# Mutating a nanobody against a Paenibacillus YD repeat-containing protein

The target is a YD repeat-containing protein from Paenibacillus, possibly a single domain of it: MKEINDQDLERYLNAATKQARAKAKAAGTSVVYEENGKMVREFADGRKTQVIYDEHGHRTEVEYAGN

The starting binder is a nanobody of 126 residues: QVQLVESGGGSVQAGGSLRLSCAASGNISSIANYGWFRQAPGKEREGVAALLLPVEFTYYADSVKGRFTVSLDNAKNTVYLQMNSLKPEDTALYYCAAITPEIYGRPLGPAGYQYWGQGTQVTVSA

Predicted complex (target, then binder):
């Protein structure tokens, strides 16, 4: 296992998110990632919802103002 | 479905050590991150350590760097948190949590974690 610092974490997350978004768009599926401090689900057509997990693990999706 | 069960909590004096375990079961092949979180009375739950898979990167909160270590036993599907040089400020209920691969968020941020254990208490006396 390799311990990473803040800079390496940012680089990893940015690259992983970019690849996942491209893969989901090509496959016609969605991907969940962090944007502006919020968990966002992006659909293949570019629509976004905000994903919220409550303290019991229940997932809800609400309108994302950052569209 | 993923189930997570923590164990290994207890009481120790400052400077002591504990090892927490998080046994995972169910559809564990889908797990992308394990996270260790803690919550002290009257405080918000905070992330302390994470394991990112399959790359096996570890990442720590500044408050625990050099003292806490995450490891994984793939044969037992168990994630460990080795806690050394414990301080009274480490007193909290410790949770294991997990994310699936379609979710890409901050590894110490609780917002993206779908699966949570029940927690195991760690108490560090002066």
């Amino acid at each position: 296992m390799k311990e990473i610092n803040d800079q390496d974490l940012e680089r990893y997350l940015n690259a992983a998110t970019k690849q996942a978004r491209a893969k989901a768009k090509a496959a016609g599926t969605s991907v969940v990632y962090e944007e502006n401090g919020k968990m966002v689900r992006e659909f293949a057509d570019g629509r976004k919802t905000q994903v919220i997990y409550d303290e019991h693990g229940h997932r809800t999706e609400v309108e994302y103002a950052g569209n | 479905q993923v189930q997570l069960v923590e164990s290994g909590g207890g009481s120790v004096q400052a400077g002591g050590s504990l090892r927490l375990s998080c046994a995972a079961s169910g559809n564990i092949s889908s797990i992308a991150n394990y996270g260790w979180f803690r919550q002290a009375p009257g405080k918000e739950r905070e992330g302390v350590a994470a394991l990112l898979l399959p790359v096996e990167f570890t990442y720590y909160a500044d408050s625990v760097k050099g003292r806490f270590t995450v490891s994984l036993d793939n044969a037992k599907n168990t994630v460990y948190l080795q806690m050394n040089s414990l301080k009274p400020e480490d007193t909290a209920l410790y949770y294991c949590a997990a994310i699936t691969p379609e979710i890409y968020g901050r590894p110490l941020g609780p917002a993206g974690y779908q699966y949570w254990g029940q927690g195991t208490q760690v108490t560090v006396s002066a």

The site comprises the target's N-terminal segment from Met1 to Asn5, a helical face from Asp6 to Ala20, and strands carrying Val31 to Glu34 and Tyr53. The nanobody's CDR2 loop pairs backbone to backbone with the N-terminal segment, and its CDR3 loop with target Val32 and Glu34. Both also lay side chains against the helix.

Numbering is sequential along each chain and follows no antibody scheme. All mutations are in the binder. Every structure and binding effect here is computed, not measured in a laboratory.

## Round 1

Leu53Ser/Tyr59Ile is predicted to bind worse than the starting design, which remains the running best. Binder Tyr59 lies against target Ile4, Asn5, Asp6 and Leu9 and hydrogen-bonds to Asp6. Isoleucine, shorter and without a hydroxyl, keeps only Leu9. This probably matters more than losing binder Leu53's glancing contact with target Tyr12.

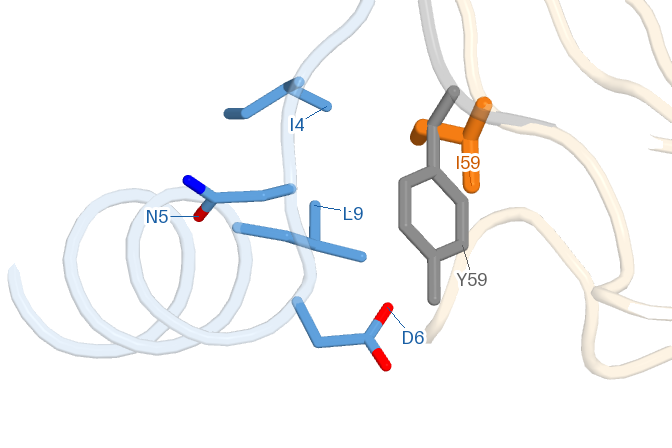
Tyr59Ile, with the old side chain gray, the new one orange, and target Ile4, Asn5, Asp6 and Leu9 blue. Dashes in these pictures mark polar contacts in a single prediction; the description keeps to bonds found in a majority of the models.

## Round 2

Glu102Gly/Gly112Leu is predicted to improve binding and becomes the running best. Binder Leu112 rests on target Met39, which glycine only brushed, while position 102 keeps its backbone hydrogen bond to target Val32. Binder Arg106 switches its salt bridge from target Glu10 to Glu34. The added hydrophobic contact is a plausible cause, though either mutation could contribute.

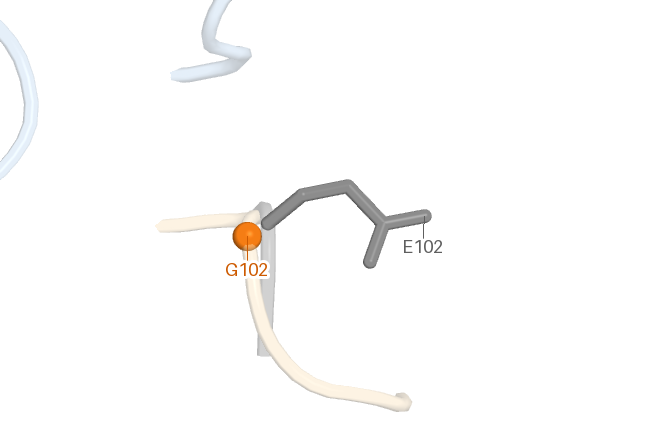
Glu102Gly, with no target residue near enough to be drawn.

## Round 3

With Glu56Phe/Tyr104Phe/Tyr113Asp, computed binding goes down sharply, and the running best stands. The variant cannot be placed reliably, so only the old contacts offer clues. Binder Tyr104 sits between target helix residues Ala16 and Ala20 and strand residues Val31 and Tyr33. Binder Glu56 lies on target Met1, and binder Tyr113 grazes target Tyr53. The lost hydroxyl at 104, the new ring at 56 or the charge at 113 could each be responsible.

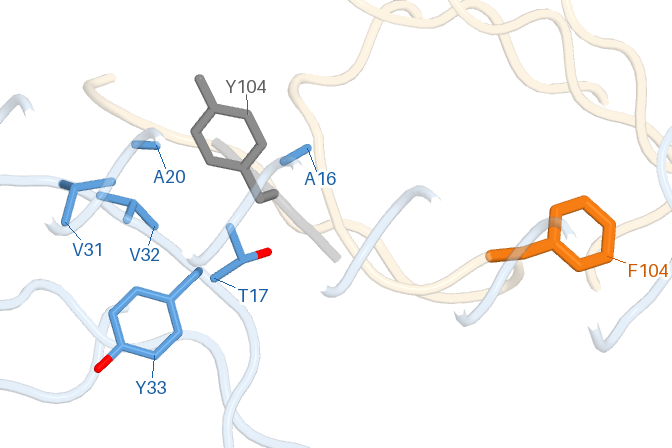
Tyr104Phe laid onto the earlier design's pose, with target Ala16, Ala20, Val31 and Tyr33.

## Round 4

Thr58Ser/Tyr113Ser is predicted to bind far worse and is dropped. No dependable binding geometry emerges. In the running best, binder Thr58 touches target Met1 and hydrogen-bonds to the backbone of Lys2, Glu3 and Ile4. Serine lacks threonine's methyl group and favors an extended backbone less, which might loosen this pairing. Removing the ring at 113 may also matter.

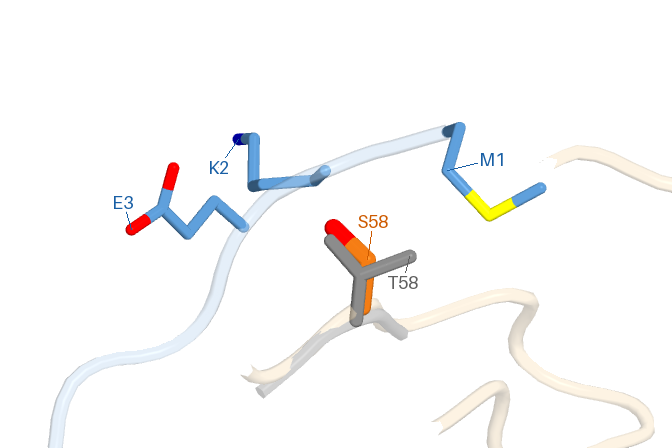
Thr58Ser beside target Met1, Lys2 and Glu3.

## Round 5

Leu51Phe/Tyr113Phe is predicted to impair binding and is not kept. Binder Phe51 still meets target Met1, but position 113 loses its faint contact with target Tyr53. Binder Phe57 and Tyr59 also part from target Lys2 and Asn5, respectively, so the bulkier residue at 51 may be nudging the N-terminal segment.

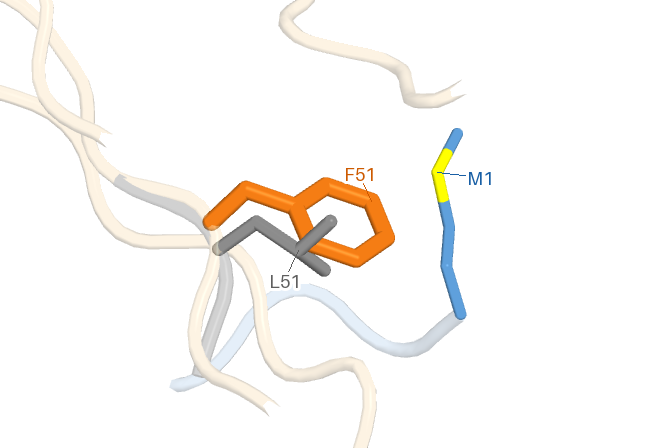
Leu51Phe beside target Met1.

## Round 6

With Thr58Arg/Gly102Lys/Tyr104Pro, predicted affinity falls steeply, and the running best is unchanged. Binder Arg58 keeps the backbone pairing but loses the hydrogen bond to target Glu3. Binder Pro104 loses target Ala20 and Val31 and the backbone bond to Val32, as expected of a small ring without an amide hydrogen. New contacts, including a hydrogen bond from binder Lys102 to target Tyr12, apparently cannot compensate.

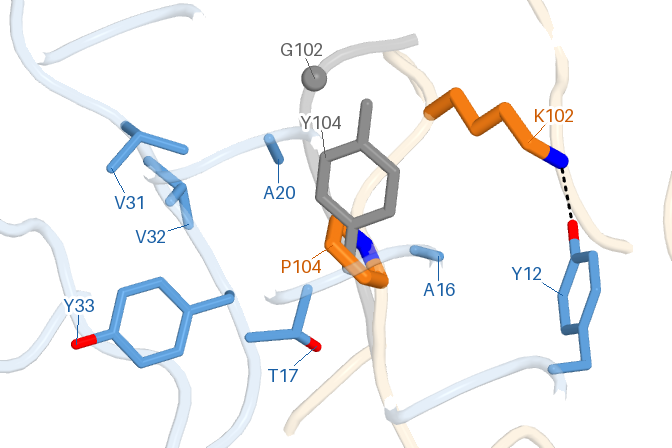
Tyr104Pro and Gly102Lys with target Tyr12, Ala16, Ala20, Val32 and Tyr33.

## Round 7

Tyr59Phe/Gly102Ala/Tyr113Gly is predicted to impair binding severely and is set aside. The modelled complex is too uncertain to show new contacts. Phenylalanine cannot make binder Tyr59's side-chain hydrogen bond to target Asp6, and the other two mutations may alter the shapes CDR3 can adopt. These effects cannot be separated.

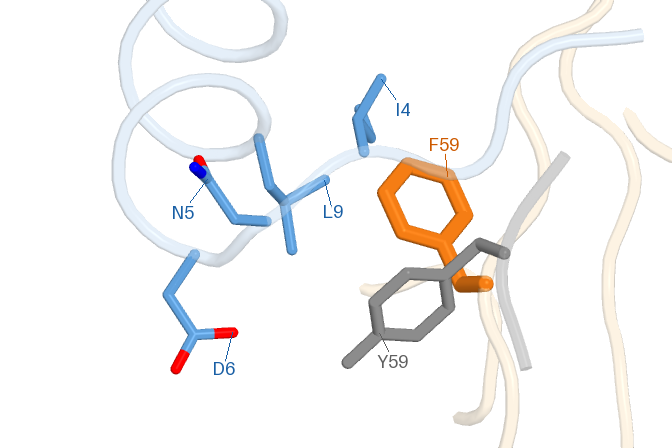
Tyr59Phe with target Ile4, Asn5, Asp6 and Leu9.

## Round 8

For Leu52Phe/Gly105Asn/Tyr113Glu, computed binding goes far down, so the running best stays. The variant's position on the target is unresolved. Larger side chains may crowd the helix, where binder Leu52 meets target Tyr12 and binder Gly105 skims target Leu13. Tyr113 has also been replaced in every unresolved variant so far, suggesting that it supports CDR3 despite scant contact with the target.

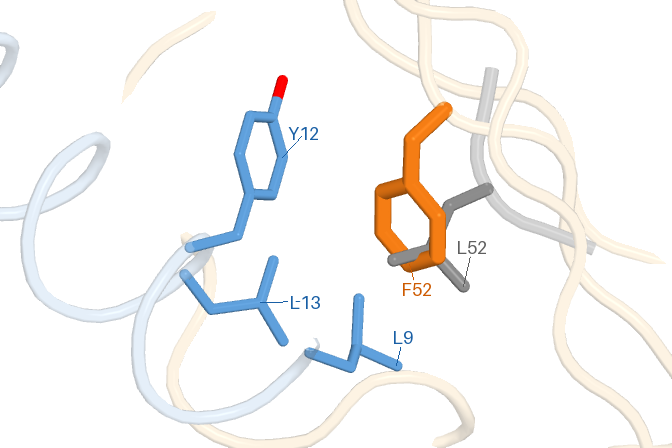
Leu52Phe with target Leu9, Tyr12 and Leu13.

## Round 9

With Glu56Gly/Thr100Asn, predicted affinity rises, and both mutations are carried forward. Binder Gly56 keeps the backbone hydrogen bond to target Lys2 but gives up contact with Met1. Position 100 has no lasting target contact before or after, and binder Gly102 loses its bond to target Val32. The contacts do not explain the gain.

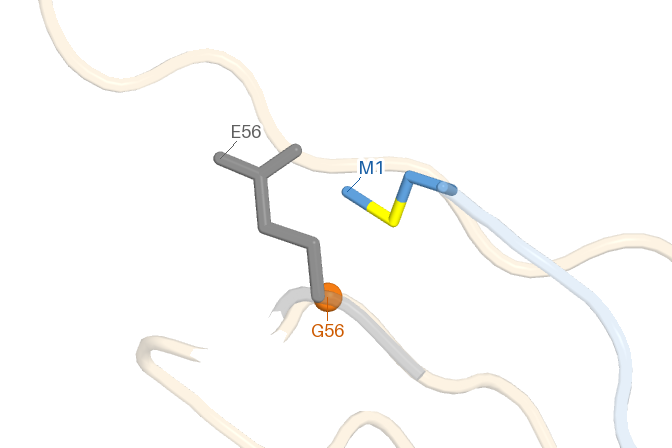
Glu56Gly beside target Met1.

## Round 10

Leu51Asp/Ile103Leu/Tyr104Lys is predicted to bind much worse and is discarded. No trustworthy complex results. Binder Leu51 had covered target Met1, and binder Tyr104 had filled the largely nonpolar cleft between helix and strand. Charges are probably costly to bury in either place. The effect of reshaping position 103 against target Val32 is unknown.

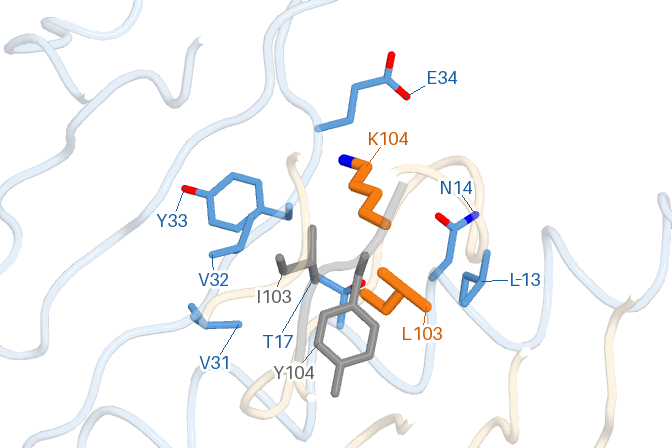
Tyr104Lys and Ile103Leu with target Leu13, Thr17 and Val31 to Glu34.

## Round 11

Ile99Val/Tyr104Met is predicted to bind worse, leaving the running best in place. Binder Met104 preserves the backbone bonds and still touches target Ala16 and Tyr33, but not Ala20 or Val31. A flexible chain seems to fill the cleft less well than a ring. Binder Val99, Leu112 and Gln114 also lose their hold on target Tyr53, Met39 and Gly57, respectively.

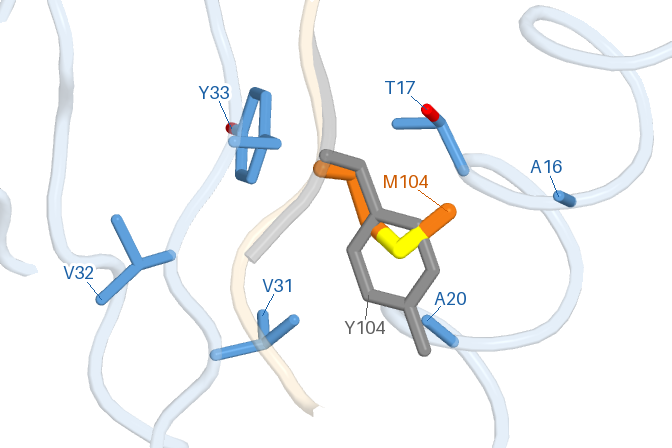
Tyr104Met with target Ala16, Ala20, Val31 and Tyr33.

## Round 12

With Leu52Tyr/Phe57Leu/Leu112Gly, predicted affinity falls a long way, and none is retained. Binder Tyr52 reaches target Leu9 and Leu13 as well as Tyr12. However, binder Leu57 loses target Tyr12, binder Gly112 scarcely reaches target Met39, and binder Ile99 and Gln114 release target Tyr53 and Gly57. These losses probably outweigh the broader helix contact, which may not itself be favorable.

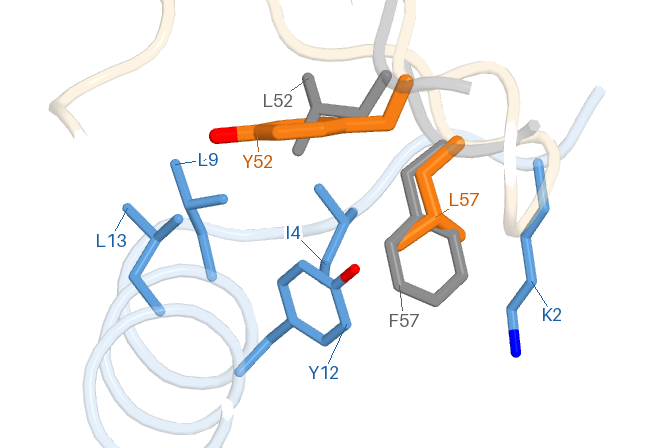
Phe57Leu and Leu52Tyr with target Lys2, Ile4, Leu9, Tyr12 and Leu13.

## Round 13

Tyr59Asp/Ile103Ala/Tyr104Asn is predicted to impair binding greatly and is dropped. The variant has no reliable docked arrangement. All three mutations remove nonpolar surface that lay against the target, and binder Asp59 would put a negative charge near target Asp6. Both lost packing and repulsion are plausible causes.

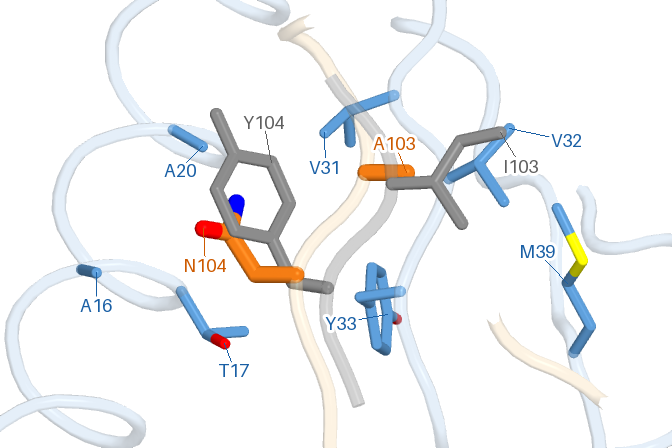
Tyr104Asn and Ile103Ala with target Ala16, Ala20, Val32, Tyr33 and Met39.

## Round 14

For Val55Pro/Ile103Val/Gly109His, computed binding goes up, giving a new running best. Binder Pro55 and Val103 maintain the contacts with target Tyr12 and Val32. Where glycine had no stable contact, binder His109 lies against target Glu34 and Gly37 and hydrogen-bonds to the Gly37 backbone. This wider interface may explain the gain, although proline could also help by stiffening CDR2.

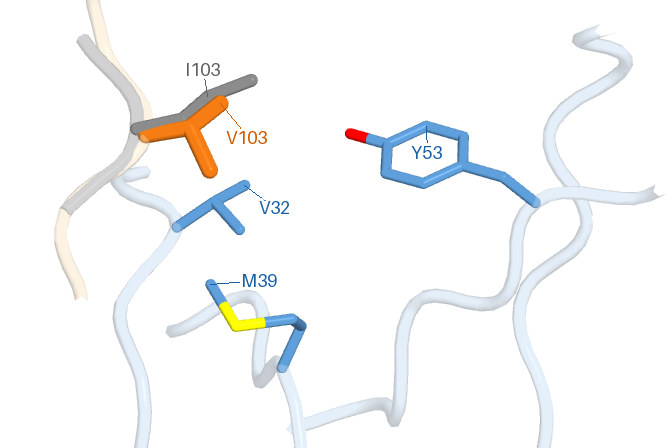
Ile103Val with target Val32, Met39 and Tyr53.

## Round 15

Gly56Tyr/Ile99Met/Tyr104Gly is predicted to bind far worse and is not adopted. Its placement on the target is uncertain. Glycine at 104 would empty the cleft and loosen the backbone that pairs with target Val32 and Glu34. That fits the earlier losses involving Tyr104, though the mutations near target Lys2 and Tyr53 may contribute.

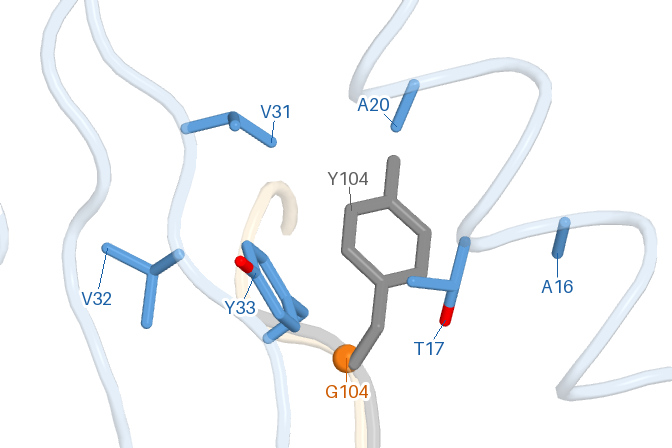
Tyr104Gly with target Ala16, Ala20, Val31 and Tyr33.

## Round 16

Ile28Thr/Phe57Tyr is predicted to bind about equally well, so the running best stands. Binder position 28, in CDR1, has no persistent target contact in either form. Binder Tyr57 meets target Ile4 and Tyr12 just as phenylalanine does, suggesting that the hydroxyl adds little.

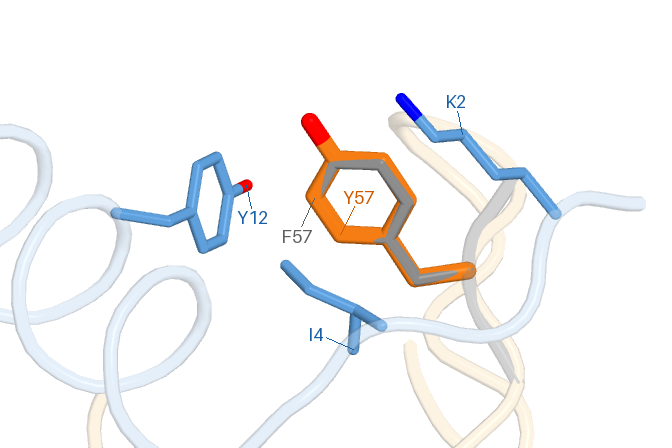
Phe57Tyr with target Lys2, Ile4 and Tyr12.

## Round 17

With Ala32Gly/Phe57Tyr, computed binding holds roughly level, and the pair is not kept. Binder position 32 stays off the interface. Binder Tyr57 adds contact with target Lys2, and binder Leu72 with target Met1. Meanwhile, binder Lys65 loses a salt bridge to target Asp6, and binder His109 no longer packs against target Gly37. The gains and losses may cancel.

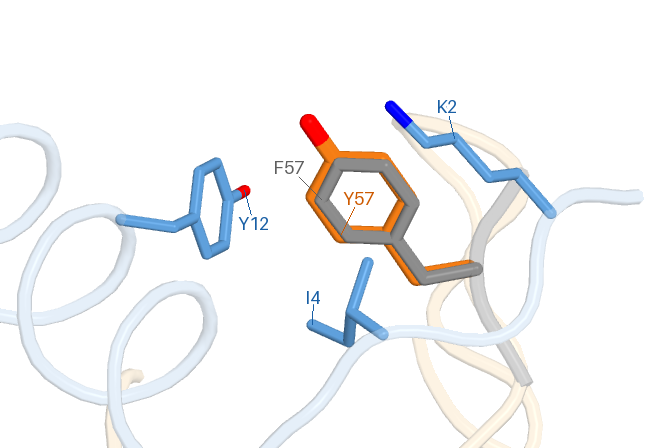
Phe57Tyr beside target Lys2, Ile4 and Tyr12.

## Round 18

Phe57Tyr/Ile99Val leaves predicted affinity essentially unchanged, and the running best remains. The ring at 57 keeps its partners, while binder Val99 falls short of target Tyr53. That contact appears dispensable here, which points to Tyr104Met as the likelier cause of the loss in round 11, although the backgrounds differ.

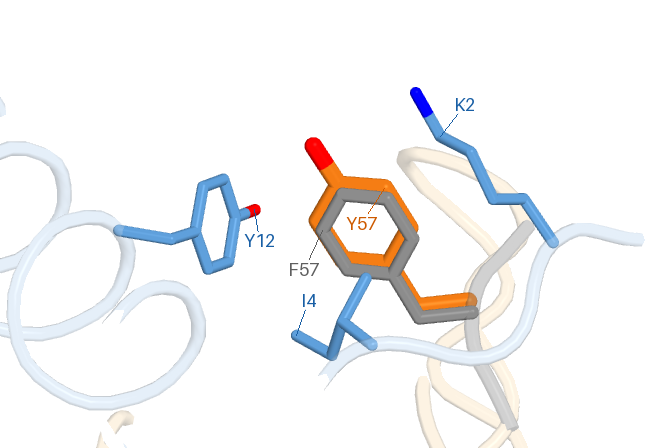
Phe57Tyr and nearby target Lys2, Ile4 and Tyr12.

## The final design

The best design overall comes from round 14: QVQLVESGGGSVQAGGSLRLSCAASGNISSIANYGWFRQAPGKEREGVAALLLPPGFTYYADSVKGRFTVSLDNAKNTVYLQMNSLKPEDTALYYCAAINPGVYGRPLHPALYQYWGQGTQVTVSA

It carries Val55Pro/Glu56Gly/Thr100Asn/Glu102Gly/Ile103Val/Gly109His/Gly112Leu. It is predicted to bind far better than the starting design, and its interface is modelled with confidence.

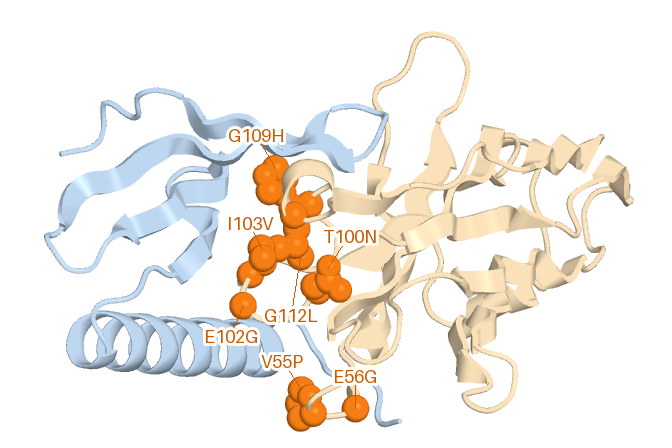
The final complex, with the target pale blue, the binder pale orange, and side chains that differ from the start as orange spheres.

## What this target wants from a binder

The predictions favor backbone pairing in two places: binder Gly56 and Thr58 along target Lys2 to Ile4, and binder Tyr104 along target Val32 to Glu34. Because mutations always come in groups, individual side-chain preferences are inferences.

In CDR2, they favor leucine at 51 and threonine at 58 against target Met1, and a tyrosine at 59 that covers target Ile4 and Leu9 while bonding to Asp6. Target Tyr12 suits a compact nonpolar residue at 55 and either phenylalanine or tyrosine at 57.

In CDR3, they favor tyrosine at 104 to fill the cleft, valine or isoleucine at 103 on target Val32, histidine at 109 beside target Gly37, and leucine at 112 on target Met39. Binder Arg106 and Gln114, never mutated, add a salt bridge to target Glu34 and a hydrogen bond to target Gly57.

The predictions disfavor variants that replace binder Tyr59, Thr58 or Tyr104, bury charge against nonpolar patches, or enlarge positions 51 and 52. They also favor keeping binder Tyr113: it hardly meets the target, yet every variant without it is predicted to bind worse.